The surface that the binder covers is a helical face of a target protein, the eukaryotic translation initiation factor 3 subunit A-like isoform X1 from the oyster Crassostrea virginica. Two helical stretches joined by a loop offer a greasy, partly aromatic strip, flanked by acidic residues toward one end and basic residues toward the other. Every structure and every binding outcome described here is computed, not measured in a laboratory.

Target sequence: MATPVEHLRKDKEAVMDRLKNQEKEIDHFTRARRLEEIPLLAKQCEEEKKEAKEIFEQQEAEEIEQLKNDWQMALTTRGRLKMIEAADKDEFLKMFQEQRKEEFKKSLADFENKISEERKRRLYERKEKRREERRQKWLQEKAEEKKRLRDEQLKREREEIKETKKQGKKKQGKKKQKTEKRENNARLAQLG

The binder is a helical miniprotein of 92 residues.

Starting binder sequence: MSELEREVKEYAKSKGLSEESAETVARLLAGEGPSAQRGSIMLGRQSSDQLKSILALIESDPELRAVSPSRARRSTFIIKELLGLDAEKAAQ

This is the structural model for those sequences.
Amino acid sequence: MATPVEHLRKDKEAVMDRLKNQEKEIDHFTRARRLEEIPLLAKQCEEEKKEAKEIFEQQEAEEIEQLKNDWQMALTTRGRLKMIEAADKDEFLKMFQEQRKEEFKKSLADFENKISEERKRRLYERKEKRREERRQKWLQEKAEEKKRLRDEQLKREREEIKETKKQGKKKQGKKKQKTEKRENNARLAQLG
Amino acid sequence: MSELEREVKEYAKSKGLSEESAETVARLLAGEGPSAQRGSIMLGRQSSDQLKSILALIESDPELRAVSPSRARRSTFIIKELLGLDAEKAAQ
């Protein structure tokens, strides 16, 4: 059987667990801000907002309980406990819920603005990457064109060398034949 | 007292709160478990003038509220109720 001390410890542990869940709600939006380094597609953004809303709604009952406990503790210490019965608890809780809801709406708007700016930044980076890819492609095409023109020039130069050697062999052959003809004629004139 | 509580307490003192009021704010916004509960008790001990100073600071300082927005919301609501009840008693 649990002793009174063990029962009180167990209740305190349950309260601590509930407080940690409230901190997770706020921490969730803080973690979502760090996703600025990872692109969020529109679908992923809506999924994050839906998850945040589900957590917000799931934690409402525990936040109300925390409010009541904190309020009662402060009122008891101040000696105002009996005034709780005189206060309009329903209006007090309703105003708290409305302020909590308005603060959540502001957090959602801030999240949307951050995601919108991150998407604009990533779109700009994508545009710059495409411009760089086009520039590299253009440079590669110019390099290939330059190489093609250089190859054509080298081909023409080899053909001109070929033609020069062919014309040189033709001139050398004609000169050799003419020289032989004159030498033969000179020998016949000497004989006699 | 945790390191965050100490930082919040010193911040609140730098903004003009008394030692007791700054400790109350630190425990309410950054306290864990028993420390946070003691913060609520200490809040009940604050004078009406001290409550007004605490409320004014929390409502005017987004960096302070960012320590824990949920706790800042609960704290400000409780402080406003306490001040309202104090005003009703003074009018009797």

On the target, Trp71, Phe92, Met95 and Phe96 form the greasy strip. Glu63, Asp70 and Glu103 supply negative charge, while Arg78 and Arg80 supply positive charge. The binder meets this surface mainly with its helix 6. There Arg73 and Arg74 face the acidic residues, Phe77, Ile78, Glu81 and Leu82 lie along the middle, and Asp86 pairs with Arg78 and Arg80. Helix 3 adds a second, smaller contact around the target's Met73, Thr77 and Arg78.

Each step below changes two binder residues in the parent sequence, the best design so far.

## Step 1: Leu51→Glu and Glu81→Arg

This step combines Leu51→Glu in helix 4 with Glu81→Arg in helix 6. The pair comes out far behind in the prediction, so the parent sequence stays as it is. In the parent, Leu51 only grazes the target's Arg78, while Glu81 lies against Trp71 and Phe92. The model cannot place the variant reliably, so its new contacts are unknown. One plausible reason is that a charged Arg suits the two aromatic residues poorly, but the mutations are not separated.

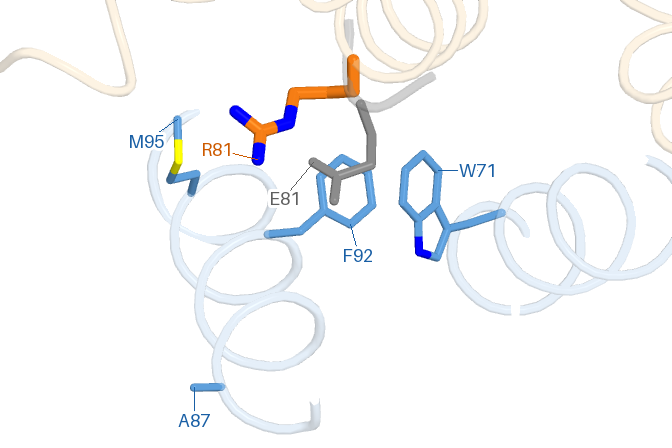
Glu81→Arg in close-up, with the old side chain in gray, the new one in orange, and the target's Trp71, Ala87, Phe92 and Met95 in blue. In every panel, a dashed line is a polar contact in that particular model; the text follows the consensus of the predictions, so the two can differ.

## Step 2: Gly44→Asp and Arg74→His

Here Gly44→Asp in helix 3 joins Arg74→His in helix 6. The prediction puts the variant far behind, and neither mutation is kept. The backbone of Gly44 hydrogen-bonds to the target's Arg78. Arg74 forms salt bridges with Glu63 and Asp70 and also lies against Gln66, Leu67 and Phe96. No trustworthy pose emerges for the variant. His is smaller than Arg and usually carries less positive charge, which may weaken the pairing with the acids; the share due to Gly44→Asp remains open.

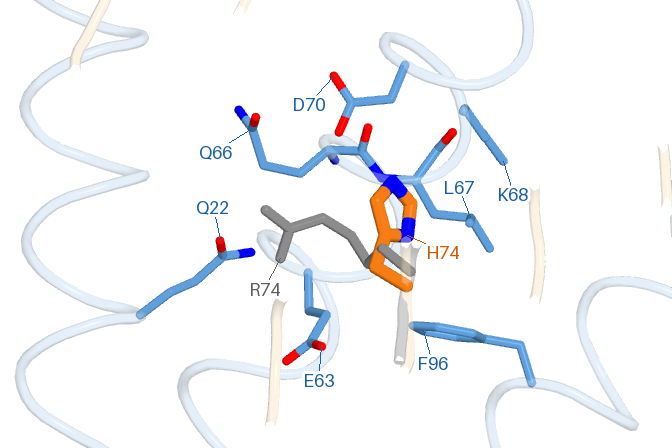
Arg74→His, laid onto the parent's pose, near the target's Glu63, Gln66, Leu67, Asp70 and Phe96.

## Step 3: Arg73→Pro and Lys89→Thr

Both mutations, Arg73→Pro and Lys89→Thr, fall in helix 6. Together they come out far behind the parent sequence in the prediction and are dropped. Arg73 bridges the target's Glu63 and Glu103 and rests on Phe96 and Arg100, despite the like charge of Arg100. Lys89 sits near another like charge, Arg80. The model gives no dependable arrangement for the variant. Pro removes the positive charge that faces two acids, a likely part of the loss, though Lys89→Thr changes alongside it.

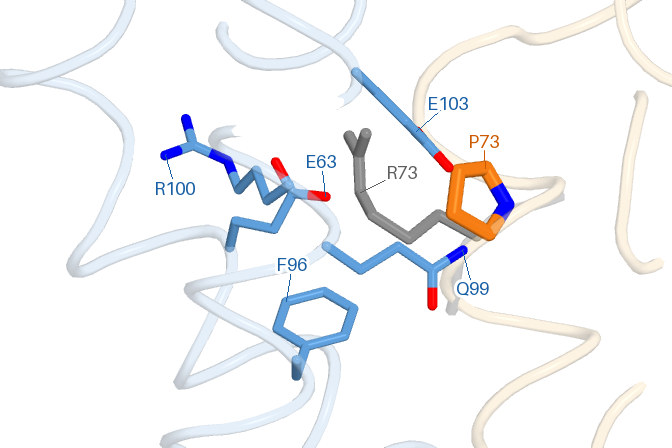
Arg73→Pro, laid onto the parent's pose, beside the target's Glu63, Phe96, Gln99, Arg100 and Glu103.

## Step 4: Leu51→Val and Glu81→Asp

Leu51→Val trims a nonpolar side chain in helix 4, and Glu81→Asp shortens an acidic one in helix 6. The variant comes out behind in the prediction, a plain loss, and the parent sequence is unchanged. Before the change, Leu51 has only a slight contact with the target's Arg78, and Glu81 covers part of Trp71 and Phe92. Afterward the modelled position is too uncertain to read. Asp keeps the charge but has less length to cover the aromatic pair, which may contribute.

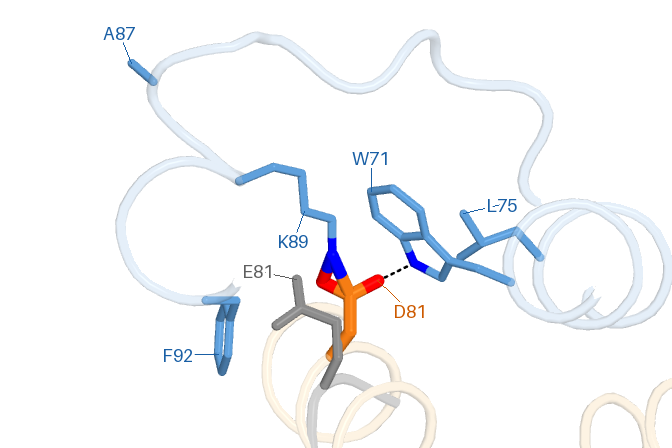
Glu81→Asp in close-up, with the target's Trp71, Leu75, Ala87, Lys89 and Phe92.

## Step 5: Glu81→Arg and Leu82→Ala

Two neighbors in helix 6 change: Glu81→Arg and Leu82→Ala. Far behind is where this pair comes out in the prediction, so neither is carried forward. In the parent, Glu81 touches the target's Trp71 and Phe92, and Leu82 fills space against Leu75 and Arg78. The variant has no pose worth interpreting. Ala is much smaller than Leu and would be expected to leave the target's Leu75 less covered, although the new Arg81 could equally be responsible.

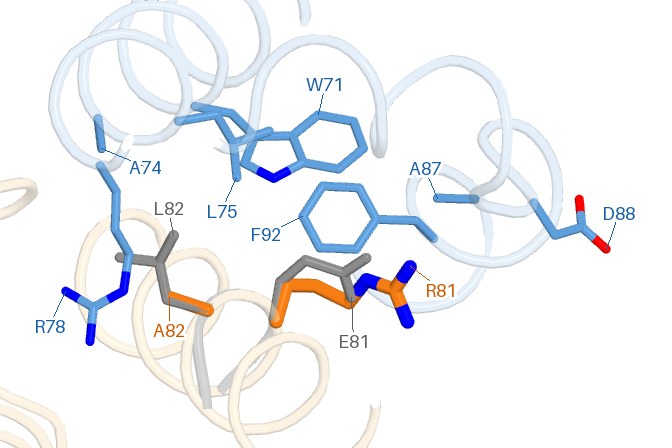
Glu81→Arg and Leu82→Ala, laid onto the parent's pose, near the target's Trp71, Ala74, Leu75, Arg78 and Phe92.

## Step 6: Ile41→Val and Arg71→Tyr

Ile41→Val in helix 3 is paired with Arg71→Tyr near the start of helix 6. The variant comes out behind in the prediction, and the parent sequence stands. Ile41 lies on the target's Thr77, whereas Arg71 has no lasting contact with the target. The model is unsure where the changed binder sits. Val is only slightly smaller than Ile, and Arg71 is not in steady contact, so the contacts do not explain the loss.

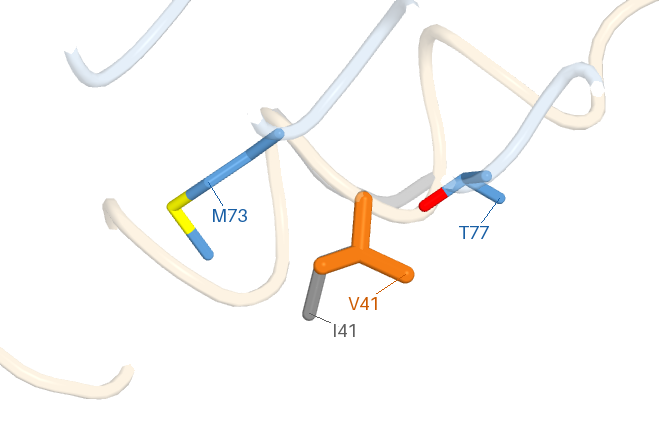
Ile41→Val in close-up, with the target's Met73 and Thr77.

## Step 7: Leu4→Met and Ile41→Glu

Leu4→Met sits in helix 1, away from the target, and Ile41→Glu places a charge in helix 3. The variant comes out ahead in the prediction, and both mutations enter the parent sequence. Position 4 has no steady target contact before or after. At position 41, the contact shifts from the target's Thr77 to Met73, and the binder's unchanged Leu85 gains a contact with Ile84. These are modest shifts that do not clearly account for the gain, nor do they show which mutation matters more.

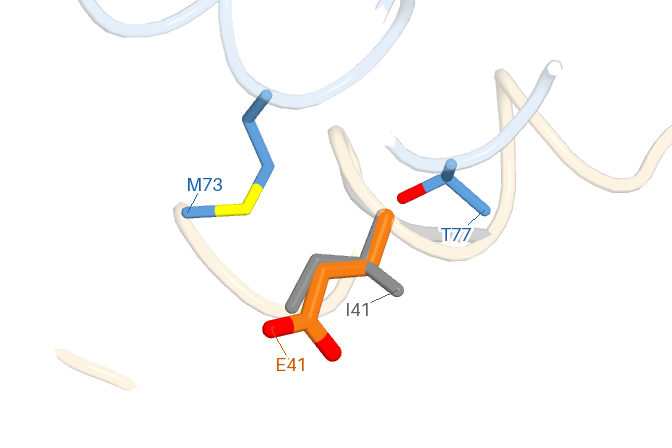
Ile41→Glu, with the old binder laid onto the new pose, beside the target's Met73 and Thr77.

## Step 8: Glu41→Met and Asp86→Glu

Glu41→Met replaces the newly adopted acid in helix 3, and Asp86→Glu lengthens an acid in helix 6. In the prediction, this pair comes out far behind, and the parent sequence keeps Glu41 and Asp86. Glu41 rests on the target's Met73, and Asp86 forms salt bridges with Arg78 and Arg80. The variant's placement is not reliable. Glu retains the negative charge at position 86, so lost charge there cannot be the reason; its extra length may fit less well, but Glu41→Met is an equally open explanation.

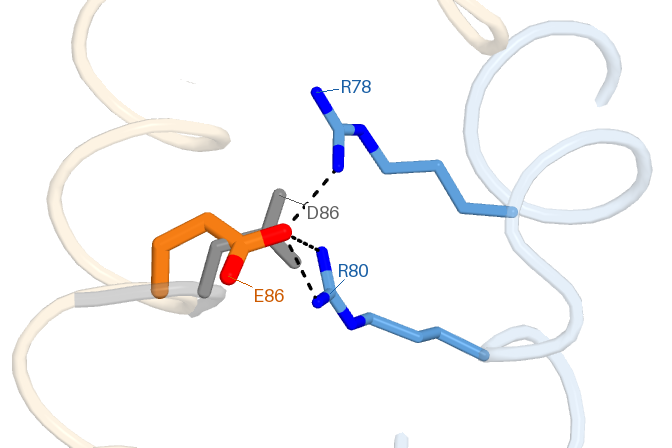
Asp86→Glu in close-up, with the target's Arg78 and Arg80.

## Step 9: Arg45→Lys and Leu82→Met

Arg45→Lys keeps a positive charge in helix 3, and Leu82→Met keeps a nonpolar side chain in helix 6. The pair comes out behind the parent sequence in the prediction and is set aside. This time the contacts can be compared. Lys45 still lies on the target's Thr77, but Met82 touches only Arg78, where Leu82 also reached Leu75. The binder's Ser40 also loses its packing against Asp70. The reduced nonpolar contact at Leu75 may explain some of the drop.

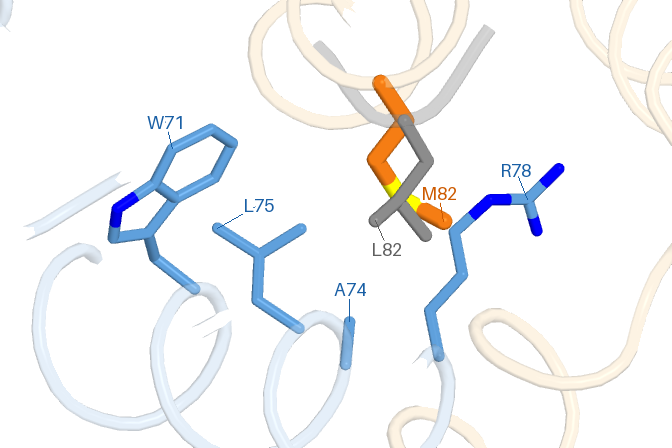
Leu82→Met in close-up, with the target's Trp71, Ala74, Leu75 and Arg78.

## Step 10: Glu32→Gln and Arg73→Glu

Glu32→Gln lies in a loop, and Arg73→Glu reverses a charge in helix 6. The result comes out far behind in the prediction, leaving the parent sequence intact. Glu32 has no steady contact with the target. Arg73, by contrast, pairs with the target's Glu63 and Glu103. No confident new arrangement is available, but a Glu at position 73 would be expected to repel those acids rather than attract them.

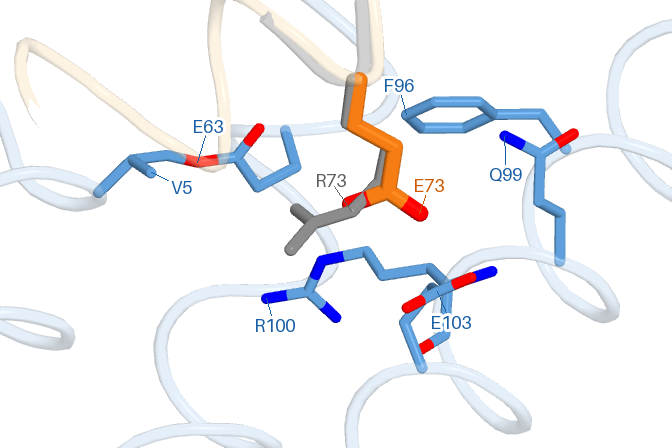
Arg73→Glu in close-up, with the target's Val5, Glu63, Phe96, Gln99, Arg100 and Glu103.

## Step 11: Gly44→Lys and Phe77→Val

Gly44→Lys adds a long charged side chain to helix 3, while Phe77→Val removes an aromatic ring from helix 6. The prediction has this variant far behind, and both mutations are rejected. The backbone of Gly44 hydrogen-bonds to the target's Arg78; Phe77 packs among Phe92, Met95, Phe96 and Gln99. The model does not settle on a pose for the variant. Val is too small to cover as much of that nonpolar cluster as Phe, a reasonable but unisolated cause.

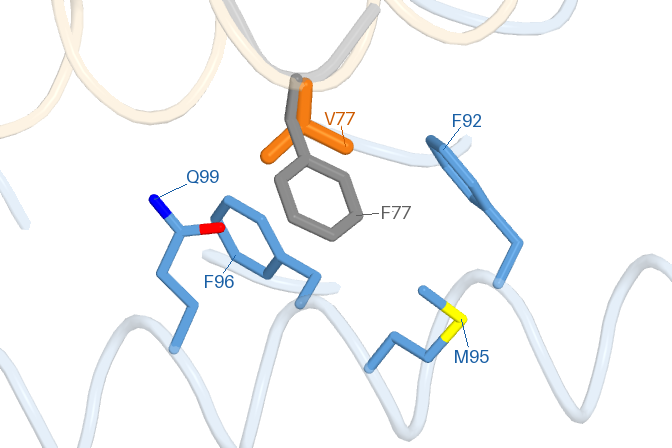
Phe77→Val, laid onto the parent's pose, near the target's Phe92, Met95, Phe96 and Gln99.

## Step 12: Gly44→Asn and Asp86→Ser

Gly44→Asn puts a polar side chain in helix 3, and Asp86→Ser removes a charge from helix 6. Again the parent sequence is retained, because the variant comes out far behind in the prediction. Gly44 contributes its backbone hydrogen bond to the target's Arg78, and Asp86 makes salt bridges with Arg78 and Arg80. What replaces these contacts cannot be judged from the uncertain model. Ser is uncharged and cannot form those salt bridges, which may account for part of the loss.

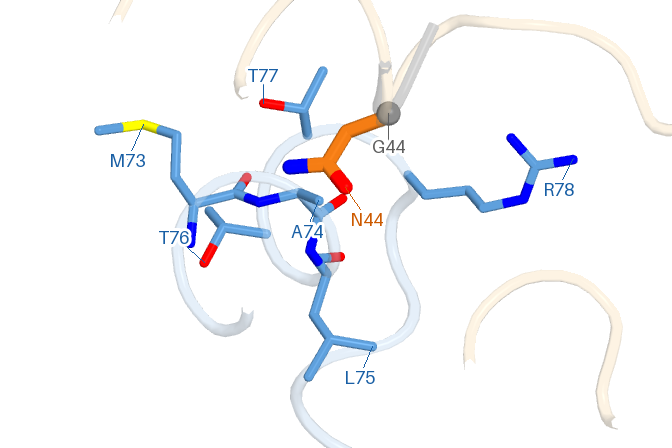
Gly44→Asn, laid onto the parent's pose, beside the target's Met73, Ala74, Thr77 and Arg78.

## Step 13: Arg45→Lys and Glu81→Val

Arg45→Lys in helix 3 appears with Glu81→Val in helix 6. This variant comes out ahead in the prediction, and both mutations join the parent sequence. Lys45 keeps the contact with the target's Thr77. Val81 still lies on Trp71 and Phe92, while the neighboring Phe77 gains contact with Trp71 and gives up Gln99. A nonpolar Val plausibly suits the two aromatic residues better than a charged Glu, though the effect of Arg45→Lys is not separated.

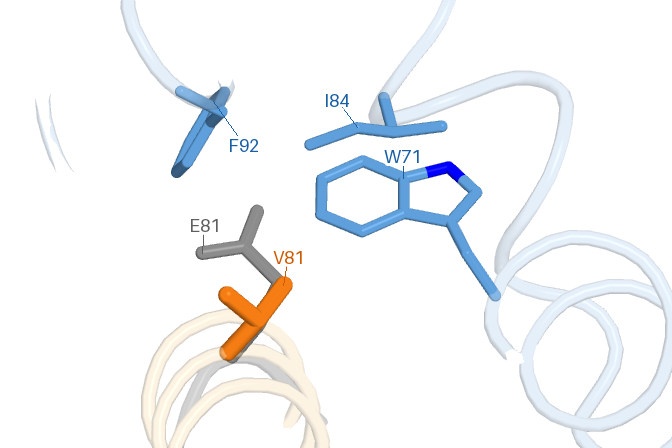
Glu81→Val in close-up, with the target's Trp71, Ile84 and Phe92.

## Step 14: Arg73→Gln and Asp86→Met

Two charged residues of helix 6 become uncharged: Arg73→Gln and Asp86→Met. The variant comes out far behind in the prediction, and the parent sequence keeps both charges. The new contacts are readable here. Gln73 still touches the target's Arg100 and Glu103 but loses the salt bridges to Glu63 and Glu103. Met86 touches Arg78 without a salt bridge to it or Arg80. Arg74 gains a salt bridge with Glu63, yet Leu82 loses Arg78, and Leu85 loses Arg80 and Met83. Lost charge pairing is the likeliest reason.

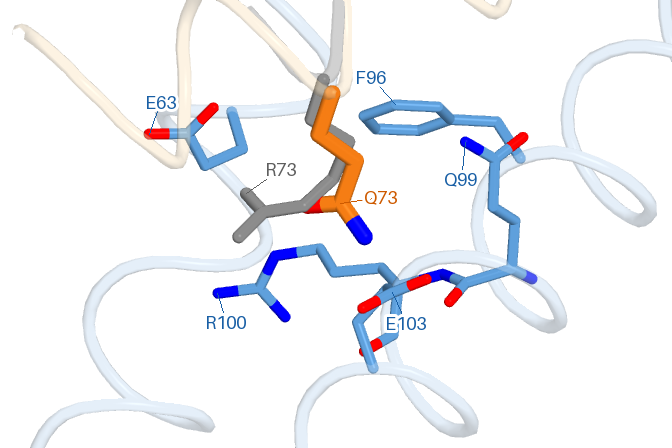
Arg73→Gln in close-up, with the target's Glu63, Phe96, Gln99, Arg100 and Glu103.

## Step 15: Leu43→Phe and Phe77→Tyr

Leu43→Phe enlarges a nonpolar side chain in helix 3, and Phe77→Tyr adds a hydroxyl group in helix 6. Together they come out far behind the parent sequence in the prediction and are not adopted. Leu43 makes only a faint contact with the target's Arg78. Phe77 sits against Trp71, Met95 and Phe96. The variant's pose is not dependable. Tyr keeps the ring but brings a polar group to a largely nonpolar cluster, which may be unfavorable; Leu43→Phe could also contribute.

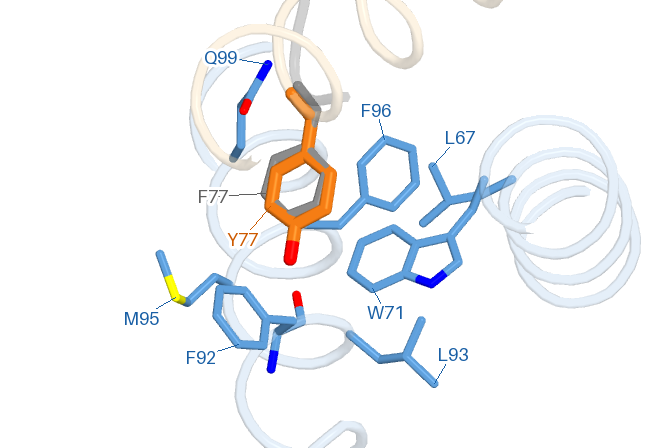
Phe77→Tyr, laid onto the parent's pose, near the target's Leu67, Trp71, Phe92, Met95 and Phe96.

## Step 16: Lys9→Arg and Leu82→Met

Lys9→Arg swaps one positive residue for another in helix 1, and Leu82→Met returns, now beside Lys45 and Val81. The variant comes out ahead in the prediction, so Arg9 and Met82 are carried forward. Position 9 has no steady target contact in either version. Met82 keeps the target's Leu75 and Arg78 and adds Ala74, while Lys89 loses its packing against Arg80. The flexible, nonpolar Met may cover this patch slightly more fully, but the influence of Lys9→Arg is unresolved.

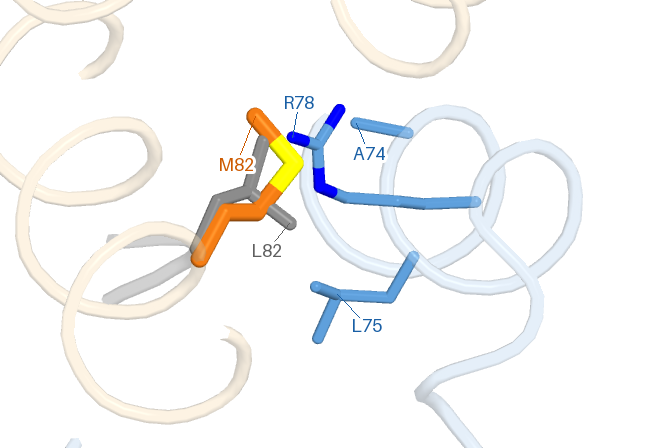
Leu82→Met in close-up, with the target's Ala74, Leu75 and Arg78.

## Step 17: Ser47→Leu and Leu51→Lys

Ser47→Leu puts a nonpolar side chain in a loop, and Leu51→Lys puts a charge in helix 4. The pair comes out far behind in the prediction, and the parent sequence does not change. Both original residues make only marginal contact with the target's Arg78. With no reliable pose for the variant, the contacts offer little explanation. Lys51 would bring a like charge near Arg78, which might hurt, but that is no more than a possibility.

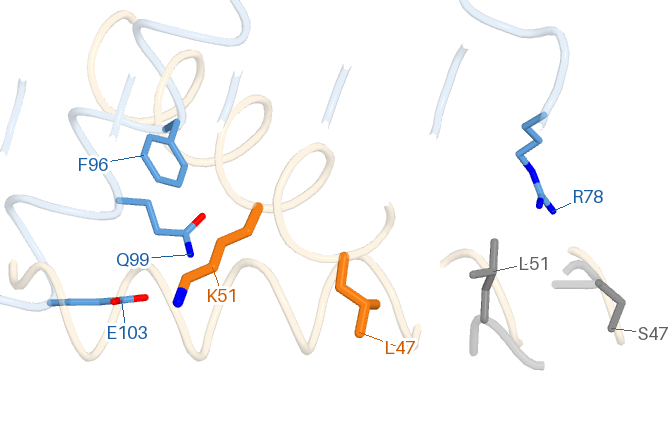
Ser47→Leu and Leu51→Lys, laid onto the parent's pose, with the target's Arg78, Phe96, Gln99 and Glu103.

## Step 18: Arg74→Met and Phe77→Leu

Arg74→Met removes a charge and Phe77→Leu removes a ring, both in helix 6. The prediction places the variant far behind, and the parent sequence is kept. Arg74 has a salt bridge with the target's Asp70, a hydrogen bond to Gln66, and packing against Leu67 and Phe96. Phe77 lies among Trp71, Phe92, Met95 and Phe96. The changed binder cannot be placed with confidence. Met cannot pair with Asp70 through charge, and Leu lacks Phe's aromatic ring; either loss, or both, may matter.

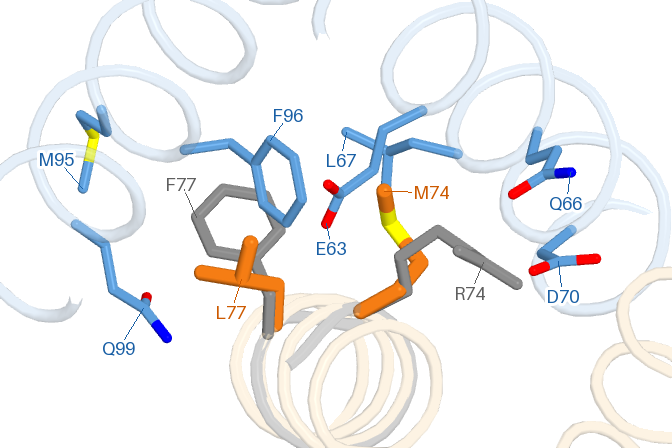
Arg74→Met and Phe77→Leu, laid onto the parent's pose, near the target's Glu63, Gln66, Leu67, Asp70, Met95 and Phe96.

## The final design

The best design overall is the one reached at step 16. It carries Met4, Arg9, Glu41, Lys45, Val81 and Met82, and it comes out far ahead of the starting design in the prediction.

Final binder sequence: MSEMEREVREYAKSKGLSEESAETVARLLAGEGPSAQRGSEMLGKQSSDQLKSILALIESDPELRAVSPSRARRSTFIIKVMLGLDAEKAAQ

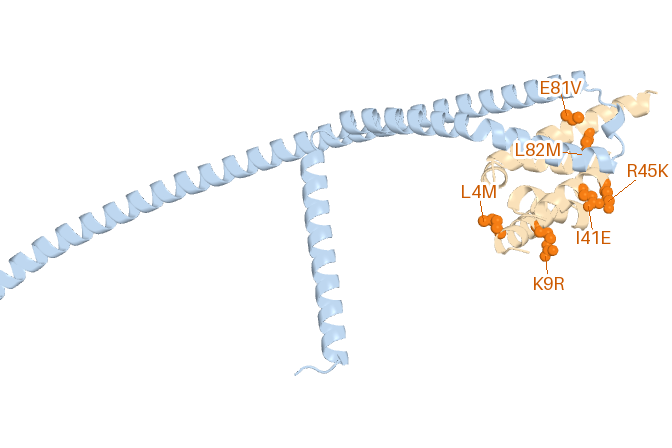
The whole final complex, with the target in pale blue, the binder in pale orange, and the side chains that differ from the start as orange spheres.

## What this target wants from a binder

The predictions favor a helix that matches the target's pattern of charge and grease. At its acidic end, positions 73 and 74 call for Arg. Pro, Glu and Gln at 73, and His and Met at 74, all appear in variants that fall far behind. Facing the target's Arg78 and Arg80, position 86 favors Asp. Ser and Met lack its charge, and even Glu, which keeps it, appears in a losing pair, so length may matter too.

Between these ends, the predictions favor nonpolar side chains. Phe77 looks best left alone, since Val, Tyr and Leu all accompany large losses. At position 81, Val comes out ahead, while Arg and Asp appear only in variants that fall behind. Position 82 favors a sizeable nonpolar residue. Met82 belongs to a losing pair in one background and a winning pair in another, a reminder that a mutation's value can depend on its surroundings.

On helix 3, Gly44 is worth keeping: Asp, Lys and Asn there all coincide with large losses. Glu41 and Lys45 are compatible with the best design, but their separate effects are unknown. Leu51 also seems best retained, although its slight target contact does not explain why.

The main things to avoid are losing or reversing the charges at 73, 74 and 86, placing charge at 81, and shrinking or adding polarity to Phe77. Because every step changes two residues, these remain predicted preferences, best tested next by single mutations.